The target is a demethylmenaquinone methyltransferase from Acetatifactor, and the sequence used here may be one domain of it. The binding site spans its N-terminus and several helices and loops.

Target sequence: MKKTDTVVELIKQEIENKKLLEIACGSGDFSLSAVQYAEEIYCIDIDENRLNEKIHNIEKIEFKKMDAAEMSFSDESFDIVVIYNGLYHIQNQYDKIISECKRVLKKEGCMFIIGTWKLDITLMTEMFQTKVKNLKDNYIVNIKAEDL

Starting design, a 93-residue minibinder: MKKITVKELSKKFDEFMDEVIEKMGGDIDINDPSDVAKLVKKLLKEHPDIFGELHDLVNDVENQNDEGEIVDEEKLEEIEELKEKLLKAVAKN

Folding the sequences together gives this model.
Amino acid sequence: MKKTDTVVELIKQEIENKKLLEIACGSGDFSLSAVQYAEEIYCIDIDENRLNEKIHNIEKIEFKKMDAAEMSFSDESFDIVVIYNGLYHIQNQYDKIISECKRVLKKEGCMFIIGTWKLDITLMTEMFQTKVKNLKDNYIVNIKAEDL
Amino acid sequence: MKKITVKELSKKFDEFMDEVIEKMGGDIDINDPSDVAKLVKKLLKEHPDIFGELHDLVNDVENQNDEGEIVDEEKLEEIEELKEKLLKAVAKN
Repeated sequence: MKKTDTVVELIKQEIENKKLLEIACGSGDFSLSAVQYAEEIYCIDIDENRLNEKIHNIEKIEFKKMDAAEMSFSDESFDIVVIYNGLYHIQNQYDKIISECKRVLKKEGCMFIIGTWKLDITLMTEMFQTKVKNLKDNYIVNIKAEDL
Repeated sequence: MKKITVKELSKKFDEFMDEVIEKMGGDIDINDPSDVAKLVKKLLKEHPDIFGELHDLVNDVENQNDEGEIVDEEKLEEIEELKEKLLKAVAKN
């Protein structure tokens, strides 16, 4: 099983039939796995060069080249925002990016922060000051939009 | 170069990152999460391009292949080159 398939199975109940935004999506491999359950996915990155070309063949996924610190999406557009193994890329703009994530999330929505390496625990604990769940060596923080 | 699985690569990479942190950590207590966090933040501030490229490459291998698959030889060589660059860069500090 691929790592992104394993991660998606752990949060399947939360993402099923939901409108998702993946920020700092890189290759988009998380979105390719998540689309099995999600209703619709937007994935964004400032750099399109890493994007897996399969993304363009999936009708329920749309990639946009976009700065997560200044998103073009309307307020309260998404049920869920996800960052998967992307914390290393957003550190310098953390406050602006989190503010934009809160803005584009529906009031009842939530953010998933996911890391798959031991080092991610340290970063996630310091950045979010909350308990990091360890689910089969996948490190997950889930924060409601109202608590961002 | 010895052939390894994706699962073995993931384990070796975690161990490698422990080595990087240890080489950086003159006055730190490696068992203190706050001290480790300071070193991680320093690593990301001082060597973001090398670390980012290495991180993304290992991550792509894990996300695009089954854990039991043998890592592509070219990918493994590229990973090993980046690991060496990172250790060298950290040692200069």

The target offers a largely nonpolar patch (Y88, W117, L119, L123) and a polar one (T4, D29, R50, Y84, N85). The binder's helices 1 and 2 meet the former, helix 3 reaches both, and the following loop touches the target's N-terminus. Every structure and binding effect described here is computed, not measured.

## Mutant 1

What follows from D18->E in helix 1 and P33->V in helix 2?

Result: Predicted affinity rises, and both changes enter the running best. Binder P33 only grazes target T122, whereas valine packs against T122 and T125. Binder D18 has a salt bridge to target K118, but glutamate finds no steady partner. Valine's fit against the threonine methyl groups may outweigh that loss, though neither change is tested alone.

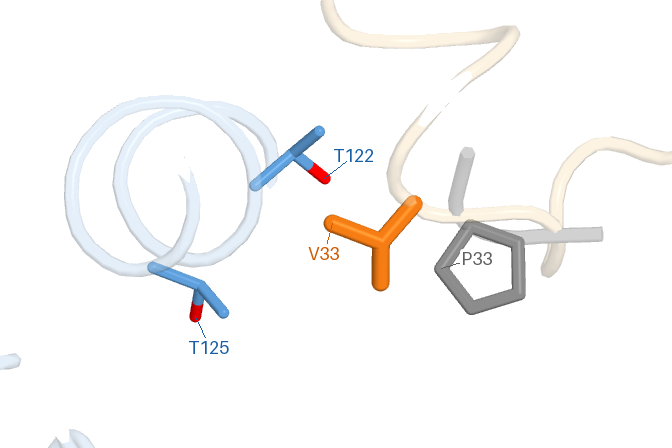
P33->V beside target T122 and T125, with the old side chain gray, the new one orange and target residues blue. The close-ups each come from a single predicted structure, whose polar contacts are dashed; the text follows the consensus of the predictions, so the two can differ.

## Mutant 2

How does helix 3 take D56->W and N59->I?

Result: The predicted effect is negative. Tryptophan keeps the hydrogen bond to target H89 and adds packing, but gives up the salt bridge to R50. Isoleucine still rests on target N85 and W117, without asparagine's hydrogen bonds to them. Extra packing seems a poor trade for these polar contacts.

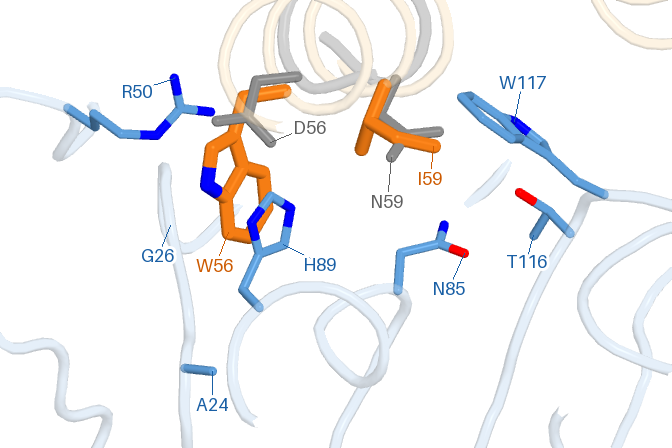
D56->W and N59->I with target R50, N85, H89 and W117.

## Mutant 3

What about E62->L and N63->R, farther along that helix?

Result: Predicted affinity falls sharply. Leucine meets target W117, but the backbone hydrogen bond to target K3 disappears. Binder N63 nestles against target T4, D29 and Y84, hydrogen-bonding to Y84. Arginine loses all of this and lies near target R50, where the positive charges probably repel.

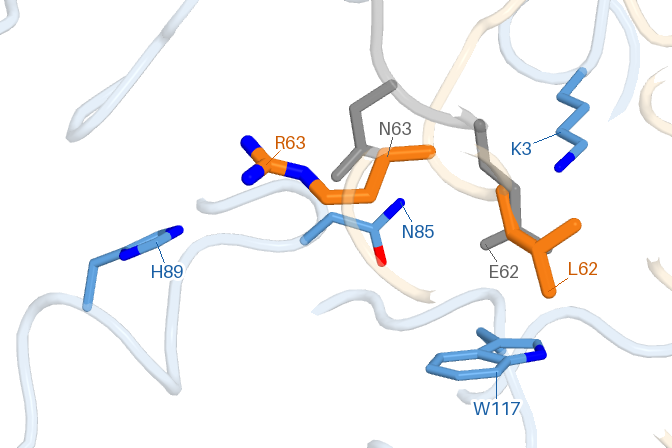
E62->L and N63->R near target K3, N85, H89 and W117, with the old binder overlaid on the new pose.

## Mutant 4

Do K41->R in helix 2 and N65->Q in the loop matter?

Result: The pair is predicted to be harmless but no improvement, and is not kept. Where lysine only brushes the target, arginine hydrogen-bonds to Q91 and forms a salt bridge with E126. Binder L44 loses its packing on target Q91, perhaps offsetting this. Binder position 65 stays at the fringe.

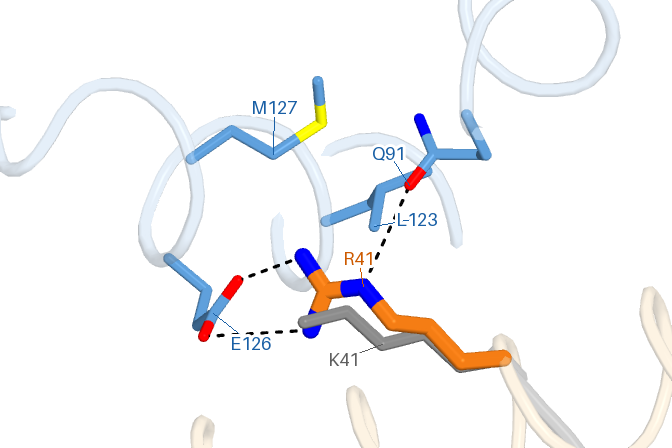
K41->R with target Q91, L123, E126 and M127.

## Mutant 5

Where do Q64->K, at the end of helix 3, and E67->I, in the loop, lead?

Result: This mutant is inferior by the score. Binder Q64 packs against target D29 and hydrogen-bonds to it, while lysine hardly engages it despite the opposite charge. Isoleucine preserves the backbone bond to target M1 and adds packing on K3, so the lost glutamine contact is the likelier cost.

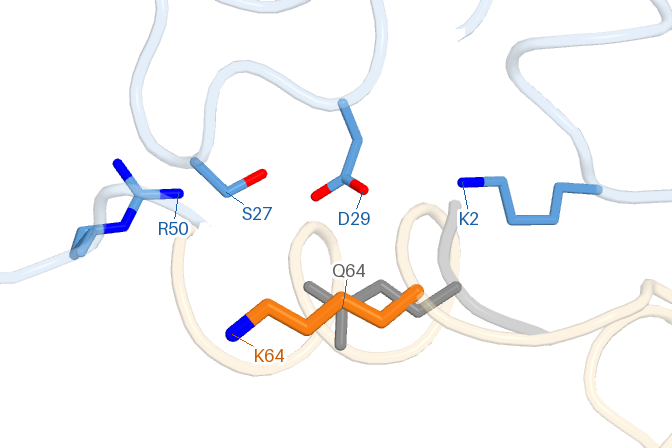
Q64->K among target K2, S27, D29 and R50.

## Mutant 6

What happens with N59->R and N65->D?

Result: The pair is computed to be strongly unfavorable. Arginine trades asparagine's hydrogen bonds to target N85 and W117 for one to T116, and binder H55 loses its bond to the target N85 backbone. Binder position 65 remains peripheral, which suggests that arginine is too long for its spot.

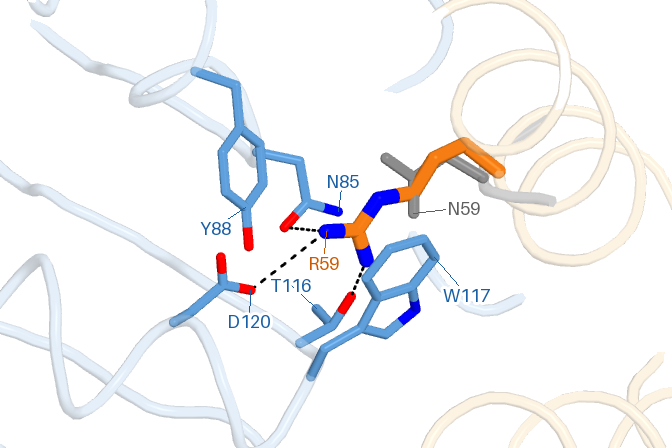
N59->R with target N85, T116 and W117.

## Mutant 7

How do two glutamates, Q64->E and D66->E, fare?

Result: Predicted affinity falls. Binder E66 gains packing on target M1, but E64 slips away from target D29. Glutamine's amide can donate a hydrogen bond to aspartate, whereas a charged glutamate cannot and is probably repelled.

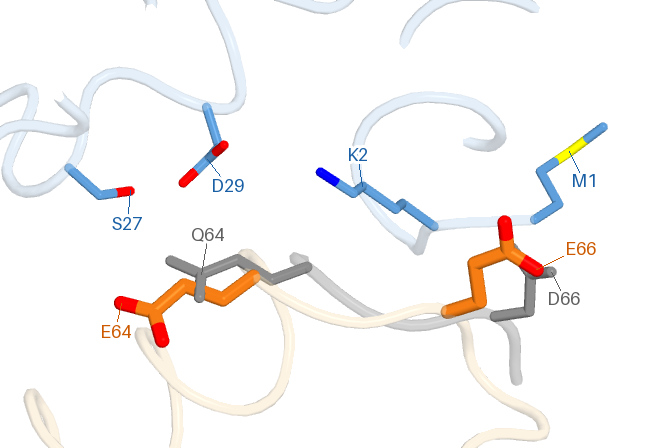
Q64->E and D66->E with target M1, K2, S27 and D29.

## Mutant 8

What comes of E62->Q with E67->D?

Result: The predicted effect is positive, and both changes join the running best. Glutamine keeps the backbone bond to target K3, packs against K3 and W117, and hydrogen-bonds to T116. Aspartate simply maintains the backbone bond to target M1. Elsewhere, target W117 gains hydrogen bonds with binder S10 and packing from binder D14. The neutral amide plausibly suits this spot better than a charge, although the two changes are not separated.

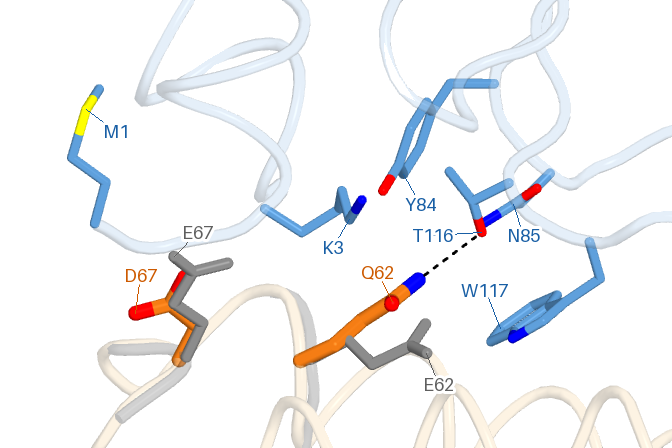
E62->Q and E67->D with target M1, K3, T116 and W117.

## Mutant 9

What does N63->R do alongside D66->E?

Result: Together they are predicted to be very harmful. This time arginine stays against target T4, D29 and Y84, exchanging the Y84 hydrogen bond for a salt bridge to E22 and a bond to the C25 backbone. Binder E66 packs against target M1, while binder S10 loses its bonds to target W117. These mixed contacts do not explain so large a drop.

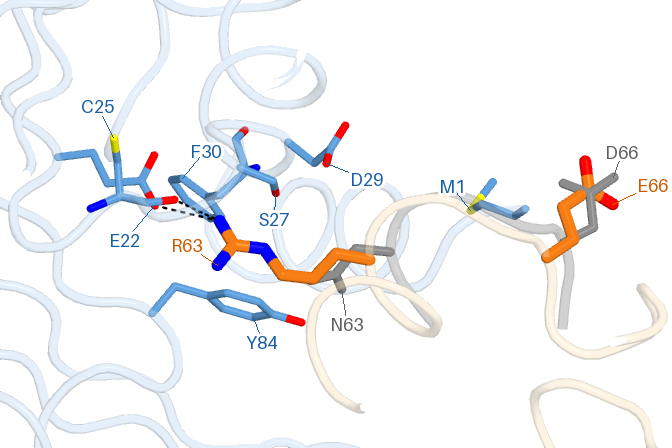
N63->R and D66->E with target M1, E22, C25, D29 and Y84.

## Mutant 10

And if D66->E is paired with Q64->M?

Result: Predicted affinity falls steeply. Binder E66 again reaches target M1, but methionine has no amide and scarcely touches target D29. Binder S10 and D14 also lose contacts with target W117. A nonpolar side chain seems a poor partner for the target's aspartate.

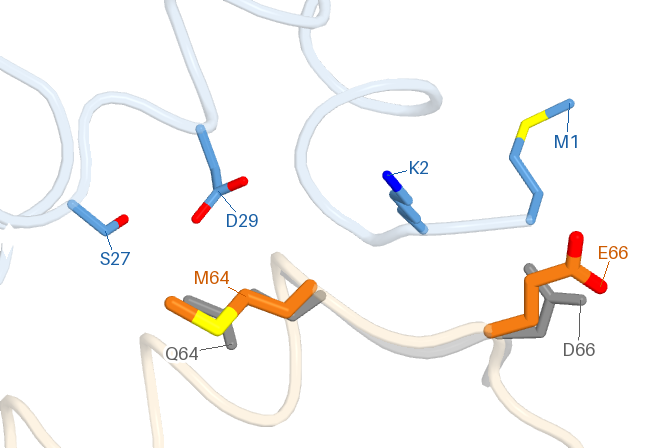
Q64->M and D66->E with target M1, K2, S27 and D29.

## Mutant 11

What should we expect of N59->Q and D60->W in helix 3?

Result: The predicted effect is strongly negative. Glutamine retains the hydrogen bond to target N85 but leaves W117. Binder D60, although close to the like charge of target D29, hydrogen-bonds to target S27 and pairs with R50. Tryptophan makes no lasting contact, so losing those polar links probably contributes.

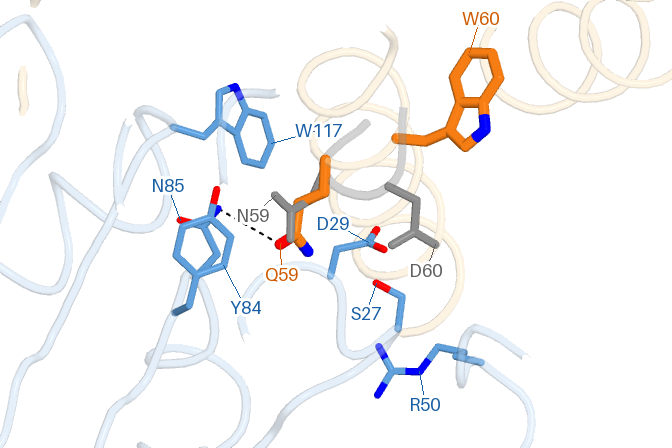
N59->Q and D60->W with target S27, D29, R50, N85 and W117.

## Mutant 12

What if S10->A removes a hydroxyl from helix 1 while F51->Y adds one to helix 3?

Result: Predicted affinity holds about level, and the running best stands. Alanine replaces serine's hydrogen bonds to target W117 with packing. Tyrosine stays on target Y88 and also reaches L119, while binder N59 loses packing. The gains and losses may cancel.

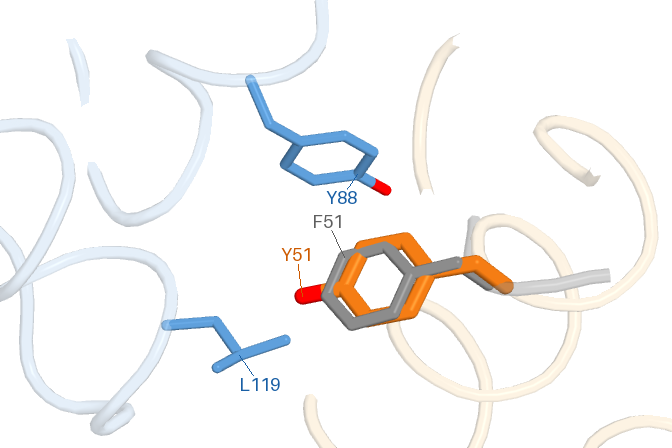
F51->Y beside target Y88 and L119.

## Mutant 13

How does the design respond to N59->W and N63->Q?

Result: It is far inferior by the score. No reliable pose emerges, so the new contacts are unknown. The original asparagines hydrogen-bond to target N85 and Y84, and larger side chains may not fit in their place.

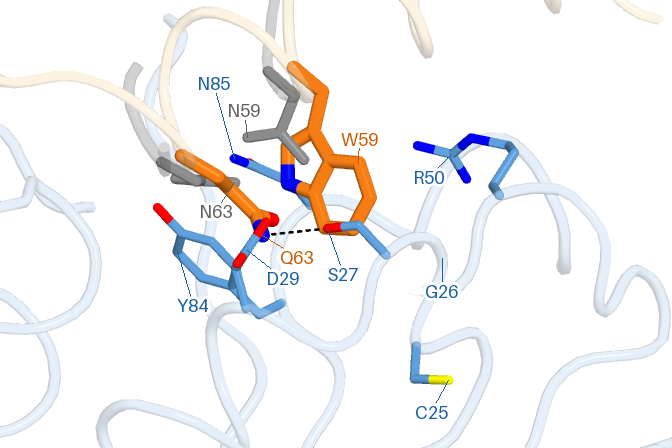
N59->W and N63->Q with target D29, R50, Y84 and N85.

## Mutant 14

What is the effect of L44->S in helix 2 with N63->D?

Result: The combination is computed to be highly unfavorable. Serine surrenders most of leucine's packing on target Y88 and Q91. Aspartate reproduces asparagine's contacts, including the bond to target Y84, but puts a negative charge against target D29. Lost packing, repulsion or both could be responsible.

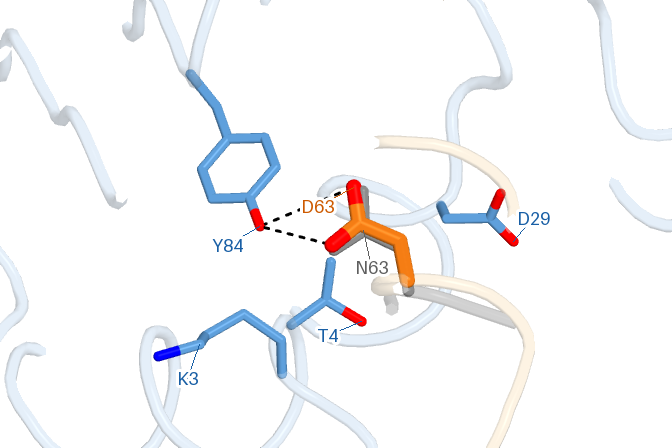
N63->D with target K3, T4, D29 and Y84.

## Mutant 15

What about the neighboring changes Q62->D and N63->Y?

Result: Predicted affinity falls a long way. The pose is too uncertain for contacts to be read. Aspartate may be too short to match glutamine's reach to target T116 and W117, and tyrosine too bulky for the space beside target Y84.

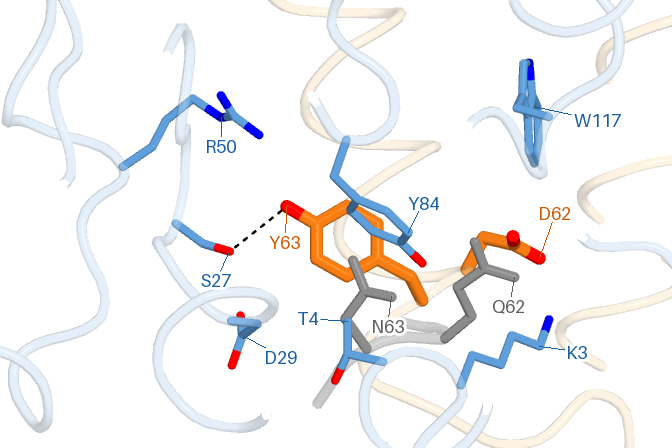
Q62->D and N63->Y with target K3, T4, D29, Y84 and W117.

## Mutant 16

How does S10->A fare with D67->L?

Result: The predicted effect is roughly neutral, and neither change is kept. Alanine again swaps hydrogen bonding to target W117 for packing. Leucine adds contact with target K3 and retains the bond to M1, which uses the backbone and so appears to tolerate different side chains.

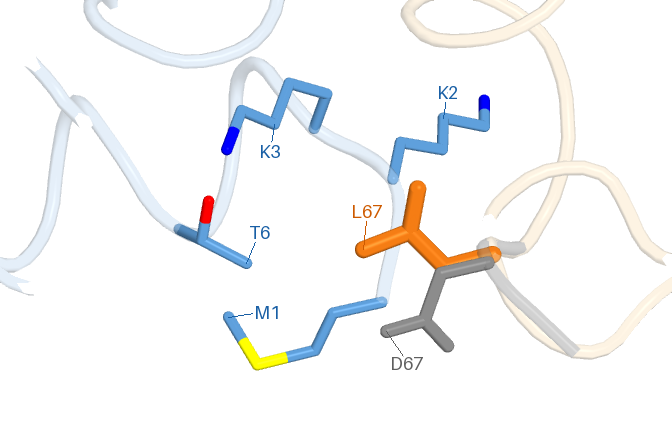
D67->L with target M1, K2, K3 and T6.

## Mutant 17

What follows from N63->L and N65->D?

Result: The pair is predicted to be severely harmful, and the binder cannot be placed with confidence. Leucine is about the size of asparagine but cannot make its hydrogen bond to target Y84, suggesting that polarity matters too. Binder N65 only skims the target, though a cost from its new charge is not excluded.

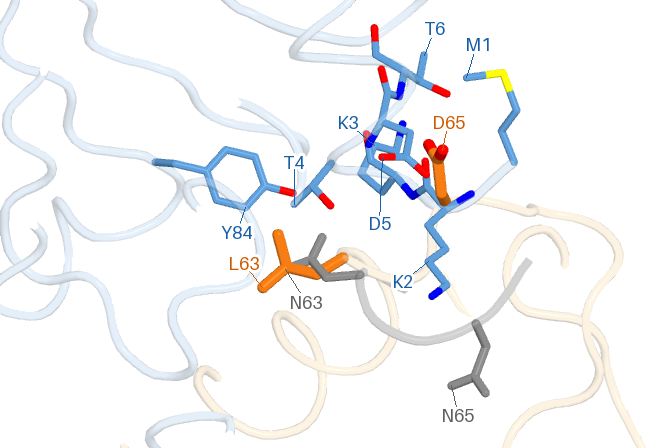
N63->L and N65->D near target M1, K2, T4 and Y84, with the mutant overlaid on the earlier design's pose.

## Mutant 18

Where do N59->R and Q64->H take the design?

Result: It is markedly inferior by the score. Arginine lies against target N85 and W117 without the hydrogen bond to N85. Histidine keeps a hydrogen bond to target D29 but loses glutamine's packing there. Each seems to do only part of the original amide's job.

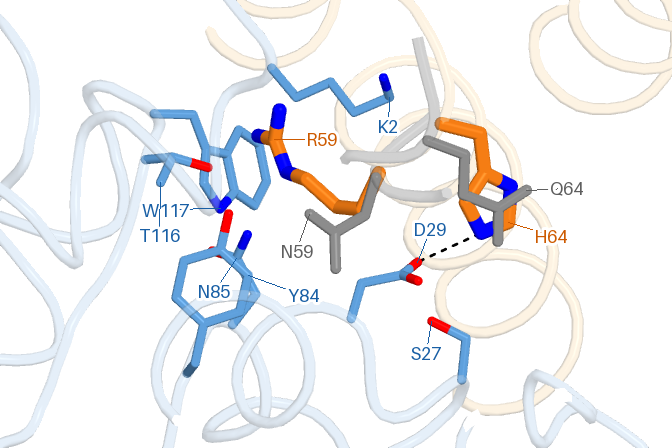
N59->R and Q64->H with target D29, N85 and W117.

## The overall best

Mutant 8 is the overall best, far superior to the start by the score and with a confidently predicted interface. It carries D18->E, P33->V, E62->Q and E67->D.

Final sequence: MKKITVKELSKKFDEFMEEVIEKMGGDIDINDVSDVAKLVKKLLKEHPDIFGELHDLVNDVQNQNDDGEIVDEEKLEEIEELKEKLLKAVAKN

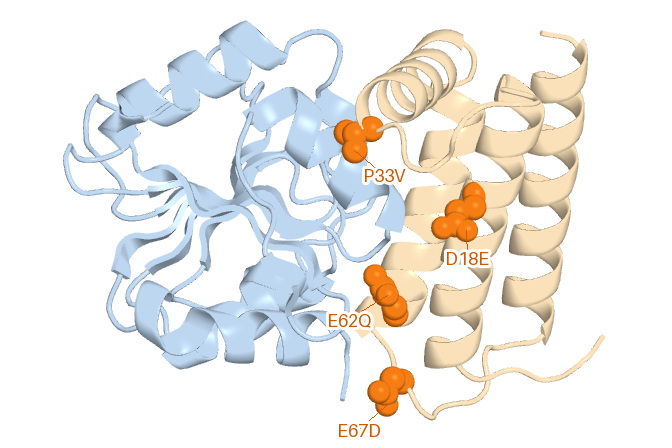
The whole final complex, with the target pale blue, the binder pale orange and side chains that differ from the start as orange spheres.

## What this target wants

The predictions favor closely fitted polar side chains along binder helix 3, though paired changes make each assignment an inference. Binder N63 is the clearest case: a small, neutral amide suits the niche of target T4, D29 and Y84, and every mutant replacing it fares far worse. Amides are also favored at binder 59 for target N85, at 62 for target T116 and W117, and at 64 for target D29. Binder aspartates 56 and 60 complement target R50.

Around these, the predictions favor nonpolar packing: binder V33 on target T122 and T125, binder L44 and F51 on target Y88, and binder F13 and V58 on target W117. Binder positions 10, 41, 51 and 67 allow some variation.

The predictions argue against bulky or nonpolar replacements for the polar residues of helix 3, and against new acids facing target D29. Added contacts are no guarantee of higher predicted affinity, especially when they displace an existing hydrogen bond or salt bridge.